Student: The target is fructose-bisphosphatase from Ecdysozoa.

Target sequence: MLDPSIGEFLLTDRDIKIPKRGKIYSINEGYEYSWDEAIREYVKSKKDPSQGKPYGARYVGSMVADVHRTLKYGGIFMYPATKDAPKGKLRLLYECIPMAYIMEQAGGLASTGSGRILDIVPENIHERSPIFLGSKEDVEDVLSIIKKHKK

Starting minibinder: GEDEKELAKRVLRLLDKAEKILKRMKKKDNKGWISAMIELVEELKEEIKEHGSVSFFKDFFSDDDDDDEDEEEFIIEFLMLMILPFQLQEQNQ

Modelled complex:
């Protein structure tokens, strides 16, 4: 076992259950002009008061910190594909898959935008993937918008 | 410096421990993830030995936060998160 204190923190919360829907969205908005239209539409919907109480925006930029907050309070963390990184930035094997496992254990979802992260067999240990993870209903909302724009 | 070399030695020891855990779990390898993680660990060990430091770790891992946090804590946290799902699977037999 590597460092028991870090592992015990995550393991002692292994029975934690994420709410079905949160009130926080998490994405690096510095890349807004590099997003495709589905991502712009989703984020706009979380800011627009005509669609309900706006979500809080939280983005630390450390995947571990942003995912830990998402587990604790619910909501959604996103790192989508962009024009400059069409396969996303996060590493599938050693960033996306571990976080997806933890999120699914908590009752959330973790998707590439087109499929479940945990169904992927990595072909390259360094390959990248987009990721959308968090509360079930929040992830389903962004997936629905993504599907709409593919047609 | 000497602090850099000591950190590299500590990280190598942690990678050795991670490799032992992954190798014990190899017979339960689902979708080839454990084999791929072993390959990653060996690659990281080679890079540390070649560079004499762990400063290259940020090139492997994605991080939008550019502050100079404690490199040791960052590396330990990522190593723990890399193997945690497999440790949980081992305990839940």
């Amino acid at each position: 076992m590597l460092d028991p204190s870090i592992g015990e923190f995550l393991l002692t919360d292994r029975d934690i259950k994420i709410p079905k829907r949160g009130k926080i969205y998490s994405i690096n908005e510095g890349y807004e002009y590099s997003w495709d239209e589905a991502i712009r539409e989703y984020v706009k919907s979380k800011k627009d008061p005509s669609q309900g109480k706006p979500y809080g925006a939280r983005y630390v930029g450390s995947m571990v910190a942003d995912v830990h907050r998402t587990l604790k309070y619910g909501g959604i963390f996103m790192y989508p594909a962009t024009k400059d990184a069409p396969k996303g930035k996060l590493r599938l094997l050693y960033e996306c898959i571990p976080m997806a496992y933890i999120m699914e254990q908590a009752g959330g979802l973790a998707s590439t935008g087109s499929g479940r992260i945990l169904d992927i067999v990595p072909e390259n240990i360094h390959e990248r993937s987009p990721i959308f993870l968090g509360s079930k209903e929040d992830v389903e909302d962004v997936l629905s918008i993504i599907k709409k724009h593919k047609k | 410096g000497e602090d850099e070399k000591e950190l590299a030695k500590r990280v190598l020891r942690l990678l050795d421990k991670a490799e032992k855990i992954l190798k014990r779990m190899k017979k339960k390898d689902n979708k080839g993830w454990i084999s791929a993680m072993i390959e990653l660990v060996e690659e990281l060990k080679e890079e540390i030995k070649e560079h004499g430091s762990v400063s290259f770790f940020k090139d492997f891992f994605s991080d939008d936060d550019d502050d100079d946090e404690d490199e040791e804590e960052f590396i330990i946290e990522f190593l723990m998160l890399m193997i945690l799902p497999f440790q949980l699977q081992e305990q839940n037999q």

All structures and binding changes here are computed predictions, not observations.

The first edit is L84M. In binder helix 4, Leu84 rests against target Leu10, Leu11 and Ile102. If built, would this variant bind better than the starting design?

Tutor: Probably not; it is predicted to fall far short. With Met84 the binder has no reliable placement, so there are no new contacts to interpret. Perhaps flexible methionine fits this nonpolar patch less well than branched leucine. Leu84 stays.

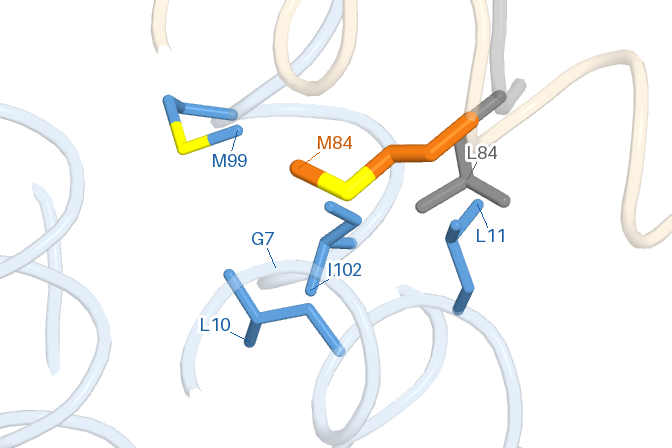
L84M near target Leu10, Leu11 and Ile102, with the old side chain gray, the new one orange and target residues blue. Each close-up shows one of several predicted models, with close polar atoms joined by dashes; the description keeps to bonds found in a majority of the models.

Student: One turn along, binder Leu88 touches target Leu11, Arg14 and Tyr101. What is expected of L88M relative to the start?

Tutor: Binding is likely impaired. Met88 only grazes target Leu10 and Ile102, and binder Met37 loses target Tyr94. Methionine apparently cannot reproduce leucine's packing here, so the edit is dropped.

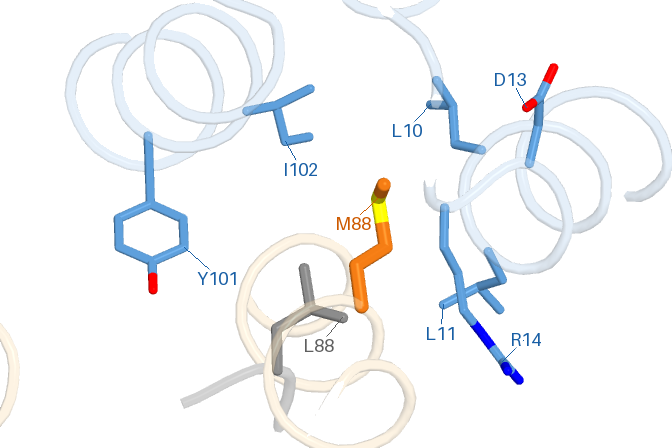
L88M with target Leu10, Leu11, Arg14, Tyr101 and Ile102.

Student: Next is F61L+S62N+M80K+P85I. Binder Phe61 meets target Tyr94 and Glu95, and binder Ser62 hydrogen-bonds to Glu95 and the Lys89 backbone. Binder Met80 touches target Leu2, while Pro85 lies against target Pro98 and Tyr101. Gain, loss or no change?

Tutor: A large predicted loss, with no dependable bound structure. Disturbing an aromatic contact, a polar loop and nonpolar helix packing together may be too much, but no single edit can be blamed.

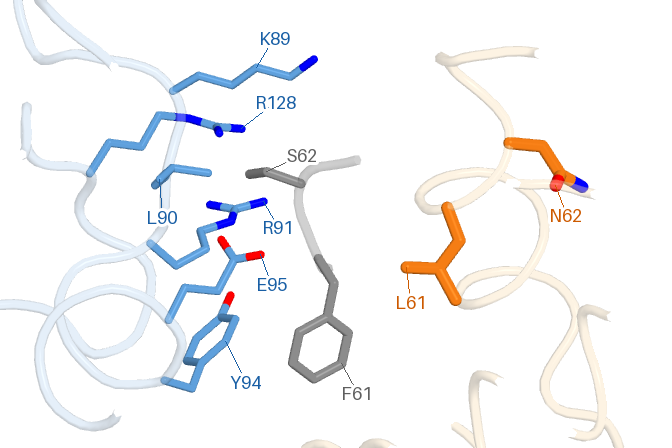
S62N and F61L laid onto the earlier pose, near target Lys89, Tyr94 and Glu95.

Student: In binder helix 2, Ala36 touches target Leu93. Would an A36M variant beat the starting design?

Tutor: Probably not; they are predicted to be about even. Met36 keeps Leu93 and also reaches target Pro122, Asn124 and Ile125, while binder Phe61 loses target Glu95. The gains and costs may cancel, and the starting design stands.

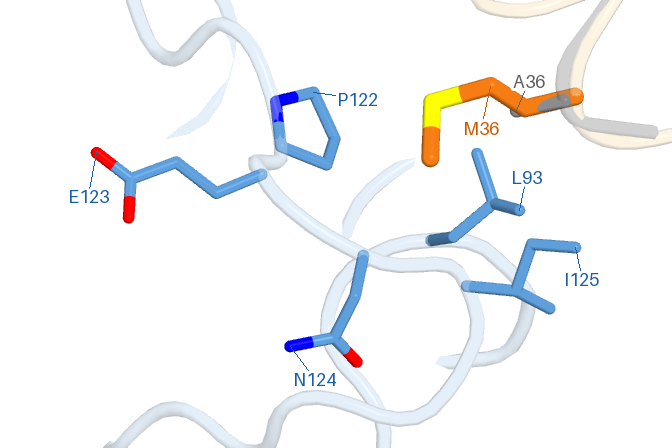
A36M with target Leu93, Pro122, Asn124 and Ile125.

Student: Arg10, in binder helix 1, has no lasting contact with the target. How should R10E compare?

Tutor: Binding is likely improved, making this the best design so far. Glu10 has no lasting contact either, but the binder shifts. Its Met25 and Trp33 gain target Tyr101, and its Ala36 trades target Leu93 for Pro122. The charge reversal may act indirectly; the contacts don't show how.

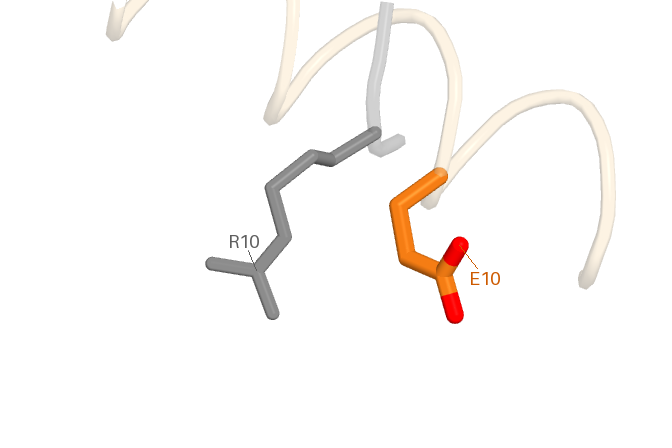
R10E with the old binder laid onto the new pose and no target residue near enough to draw.

Student: In that design, Trp33 of binder helix 2 sits against target Ile97, Tyr101, Leu118 and Pro122. Gain, loss or no change from W33L?

Tutor: A predicted loss. Leu33 keeps the other partners but misses Tyr101, as does binder Met25. The broad indole ring probably spans this hydrophobic patch better, so Trp33 stays.

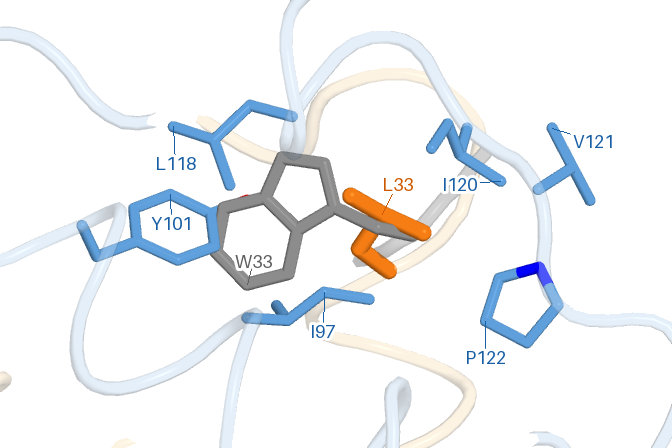
W33L with target Ile97, Tyr101, Leu118 and Pro122.

Student: Binder loop residue Lys31 forms a salt bridge with target Asp119 but lies near the positive Arg116. Would K31L beat the best design so far at binding?

Tutor: Most likely, yes. Leu31 makes no persistent target contact, while binder Leu81 gains target Met63. Relief from charge repulsion may outweigh the lost salt bridge. K31L is carried forward with R10E.

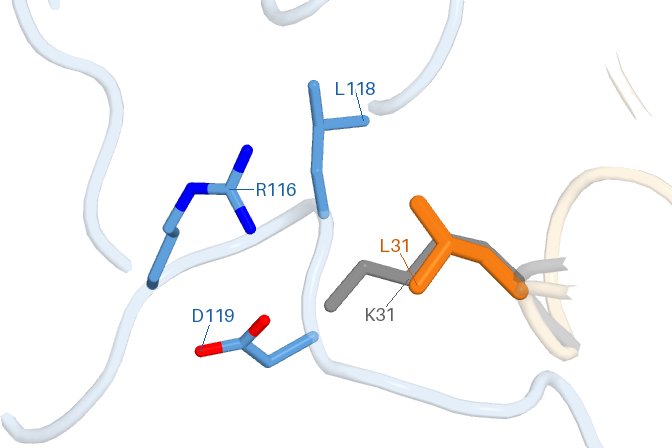
K31L with target Arg116, Leu118 and Asp119.

Student: Now consider A36M+S62A+F78I+Q87I. Binder Ala36 touches target Pro122, binder Ser62 and Phe78 just brush target His126 and Tyr94 respectively, and binder Gln87 has no regular partner. What is the expected outcome?

Tutor: Binding is likely improved, and all four edits are kept. Met36 reaches target Leu93, Pro122 and Asn124, and Ile78 settles against Tyr94. Ala62 grazes target Arg91, and Ile87 has no steady contact. Binder Leu40 also gains target Tyr94 and Ile125, and binder Phe60 gains packing against His126. Better nonpolar packing along these target loops is a plausible reason, but no one edit earns the credit; A36M alone makes no clear difference to the starting design.

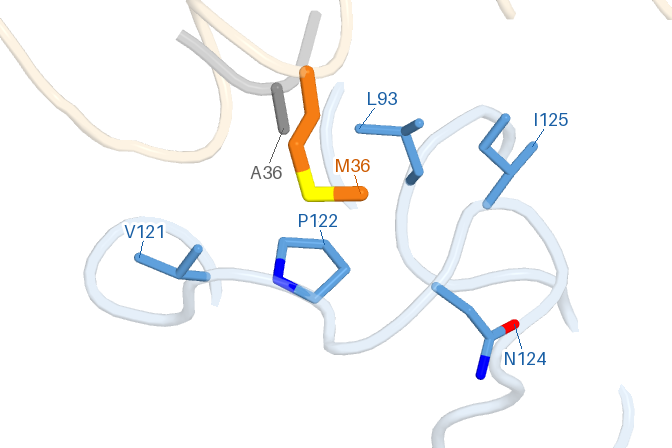
A36M with target Leu93, Val121, Pro122, Asn124 and Ile125.

Student: In this new best design so far, Phe74 of binder helix 4 has no stable target contact. Gain, loss or no change from F74W?

Tutor: A loss is predicted. Trp74 has no stable contact either, so nothing local explains it. Binder Asp63 loses its salt bridge to target Lys89, and binder Pro85 loses target Ile102, suggesting that the larger ring acts indirectly.

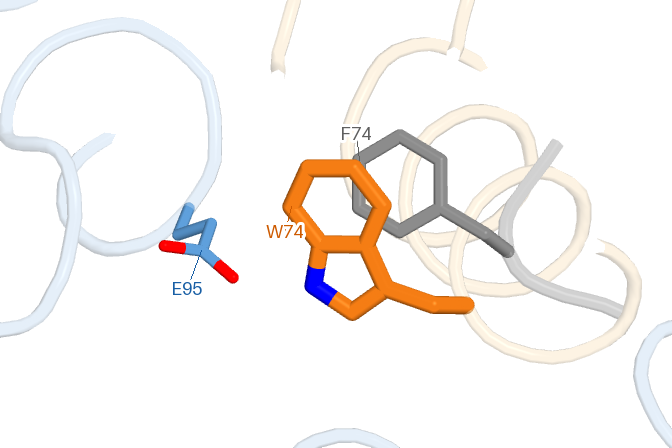
F74W with target Glu95.

Student: Phe61, in binder helix 3, leans on target Tyr94. Would F61L on its own bind better than the best design so far?

Tutor: Probably not; it is expected to fall short. Leu61 still meets Tyr94, but binder Leu40 loses target Ile125 and binder Met80 loses target Val64. An aromatic ring may give the tyrosine a broader surface than leucine can.

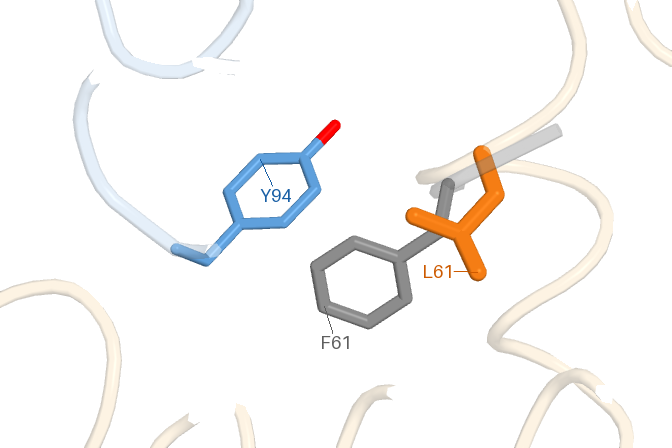
F61L with target Tyr94.

Student: Pro85, in binder helix 4, nestles against target Pro98, Met99 and Ile102. What is the prediction for P85M?

Tutor: Binding is likely much impaired. The binder shifts, and Met85 touches target Tyr101 and Ile102, leaving Pro98 and Met99. Proline is compact and can bend a helix, and either property may help it fit closely against this target helix.

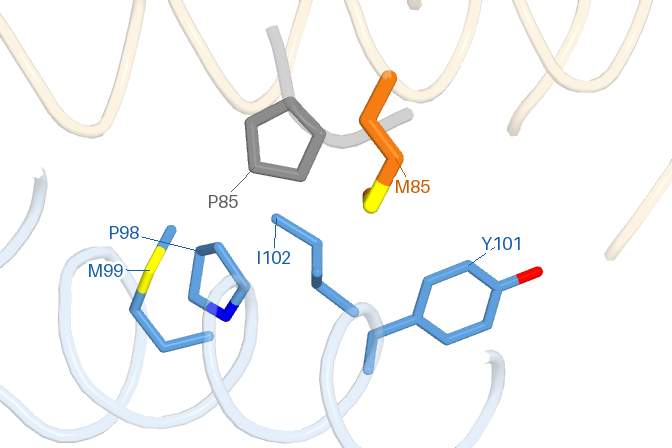
P85M with target Pro98, Met99, Tyr101 and Ile102.

Student: Next door, binder Phe86 covers target Pro98 and Tyr101. Gain, loss or no change from F86V?

Tutor: A computed loss. Val86 has no sustained target contact. It is probably too short to reach the proline and tyrosine rings, both natural partners for phenylalanine.

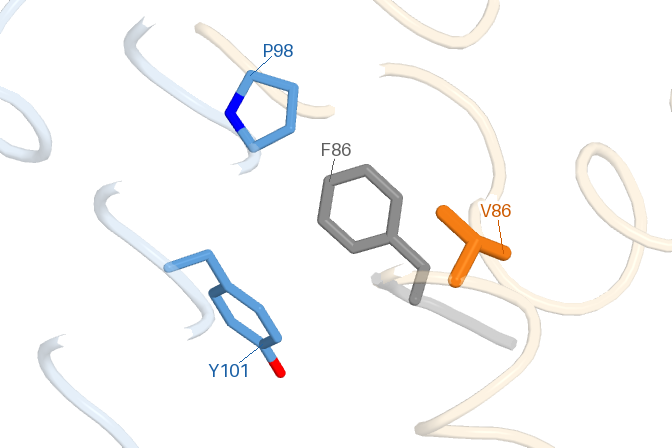
F86V with target Pro98 and Tyr101.

Student: Back to binder Pro85 and its target partners Pro98, Met99 and Ile102. Would a P85R variant outdo the best design so far?

Tutor: Probably not; its predicted binding is far weaker. Arg85 keeps Ile102 and hydrogen-bonds to the backbone of target Asp13 and Arg14, but the binder moves and the Pro98 and Met99 contacts vanish. As with methionine, a long side chain seems unable to occupy proline's snug site.

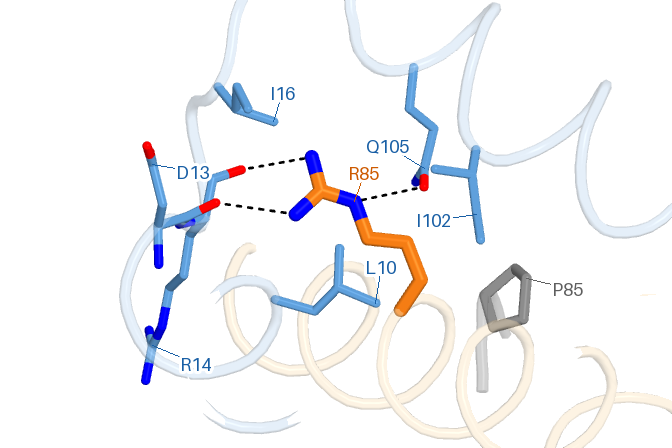
P85R with the old binder laid onto the new pose, near target Asp13, Arg14 and Ile102.

Student: F61M also replaces the binder ring that lies against target Tyr94. How is it expected to fare?

Tutor: Binding is likely impaired. Met61 retains Tyr94 and its backbone hydrogen-bonds to target Arg91, but binder Asp63 loses salt bridges to target Lys89 and Arg91. Together with F61L, this suggests that hydrophobicity alone is not enough and the ring matters.

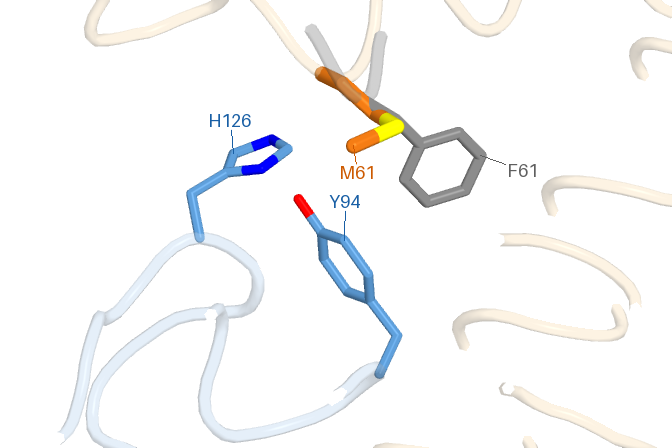
F61M with target Tyr94 and His126.

Student: Take M36I+E77Y+Q91W+N92M. Binder Met36 touches target Leu93, Pro122 and Asn124. In binder helix 4, Glu77 hydrogen-bonds to target Ser62 and touches Val64, Gln91 skims target Leu10, and Asn92 meets target Arg14. Gain, loss or no change?

Tutor: An expected loss. Ile36 misses Asn124, and Tyr77 trades the old contacts for a hydrogen bond to target Glu95. Trp91 only brushes target Leu11, and Met92 does the same with Thr12 and Arg14. Shorter reach at 36 or the changed partners at 77 could be responsible, but the effects can't be separated.

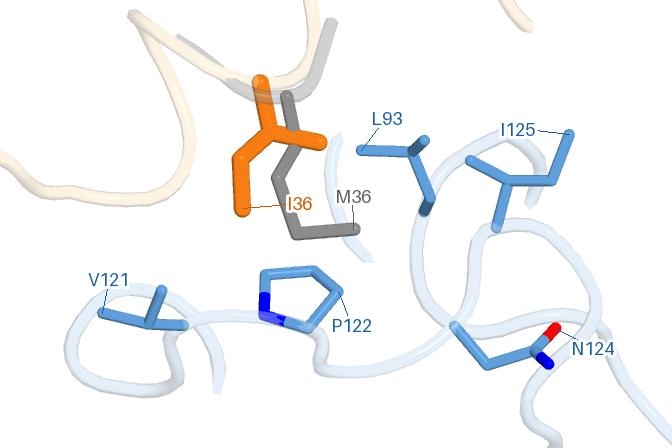
M36I with target Leu93, Pro122 and Asn124.

Student: Then comes D64W+D65Q+L81F+L84I. In a binder loop, Asp64 grazes target Arg128 and Asp65 forms a salt bridge with target Lys89. Binder Leu81 sits among target Met63, Val64, Glu95 and Met99, and Leu84 touches target Ile6. Would this variant beat the best design so far?

Tutor: Probably not; it is predicted to trail by a wide margin. Trp64 gains target Tyr94 and Glu95, Phe81 keeps leucine's partners, and Ile84 moves to target Phe9 and Leu10. However, Gln65 loses contact, and binder Asp63 also lets go of Lys89. Removing negative charge near basic target residues may hurt, as may crowding at 81, though neither is isolated.

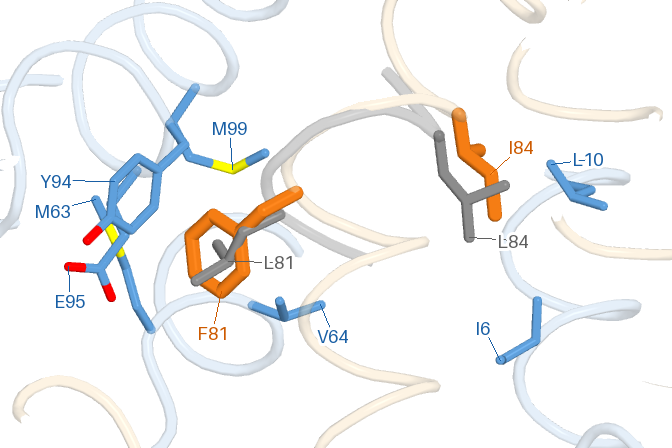
L81F and L84I with target Ile6, Leu10, Met63, Val64, Glu95 and Met99.

Student: What is expected of F61K+A62L+E77D+M82Y? Binder Phe61 and Met82 both contact target Tyr94, Ala62 skims target Arg91, and Glu77 engages target Ser62 and Val64.

Tutor: Binding is likely severely impaired. The binder shifts, and Tyr82 touches target Met63, Val64, Tyr94, Glu95 and Met99. Yet Lys61 only grazes Arg91 and Tyr94, Leu62 hardly meets Arg91, and Asp77 has no steady partner. The missing ring, shortened acid and added bulk could each contribute.

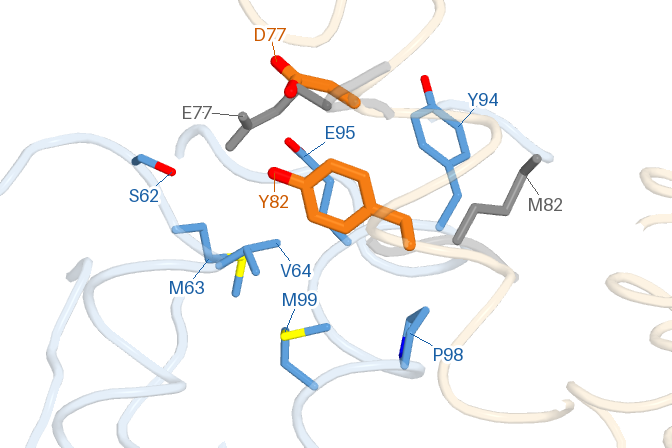
M82Y and E77D with target Ser62, Met63, Val64, Tyr94, Glu95 and Met99.

Student: And A62V+D65N+E77D+I78M? Binder Ala62 lightly touches target Arg91, Asp65 pairs with target Lys89, Glu77 meets target Ser62 and Val64, and Ile78 rests on target Tyr94. Gain, loss or no change?

Tutor: A predicted loss. Met78 keeps Tyr94 and adds target Glu95, but Val62 and Asp77 make no lasting contact, and Asn65 merely brushes target Arg128. Losing the salt bridge and the hydrogen bond to target Ser62 plausibly outweighs the added packing, though the individual effects are unknown.

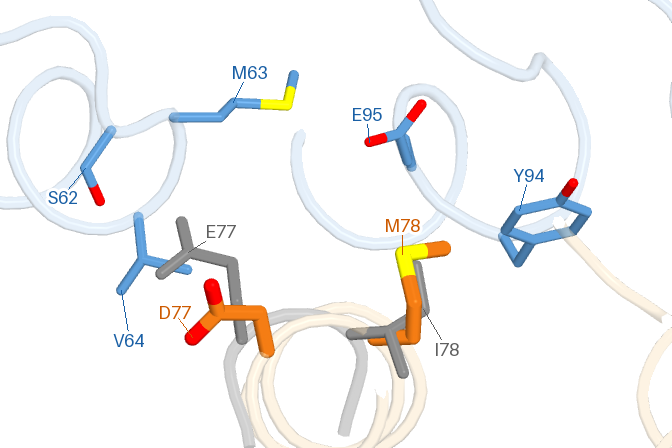
E77D and I78M with target Ser62, Val64, Tyr94 and Glu95.

Student: Which design is best overall?

Tutor: The one carrying R10E+K31L+A36M+S62A+F78I+Q87I. It is predicted to bind far better than the start, and its interface is modelled with confidence.

Final sequence: GEDEKELAKEVLRLLDKAEKILKRMKKKDNLGWISMMIELVEELKEEIKEHGSVSFFKDFFADDDDDDEDEEEFIIEILMLMILPFILQEQNQ

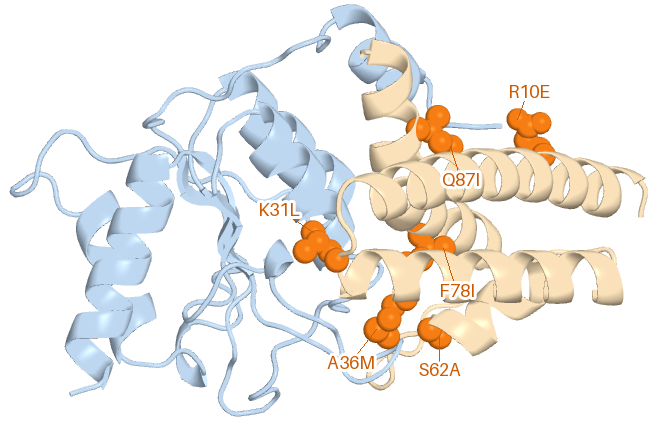
The whole final complex, with the target pale blue, the binder pale orange and side chains that differ from the start as orange spheres.

Student: So what does this target want from a binder?

Tutor: The predictions favor a closely fitted nonpolar face with some acidic support. On binder helix 4, that means compact Pro85 against target Pro98, Met99 and Ile102, aromatic Phe86 against Pro98 and Tyr101, and leucine rather than methionine at 84 and 88. Binder Leu81 occupies the patch around target Met63 and Val64, though it is never edited alone.

They also favor aromatic Trp33 by target Ile97 and Leu118, and Phe61 on target Tyr94, which binder Leu40, Ile78 and Met82 help surround. Binder Met36 reaches the target's Pro122 loop, but its own benefit is unproven.

As for charge, they prefer glutamate to arginine at binder position 10, for unclear reasons, and leucine to lysine at 31, near target Arg116. Less directly, they support keeping binder Asp63 and Asp65 near target Lys89, and Glu77 long enough to reach target Ser62.

They argue against long side chains at 85, replacing the rings at 33, 61 or 86 with aliphatic groups, and tryptophan at 74. Extra contacts alone are a poor guide: several variants gain partners and are still predicted to bind more weakly.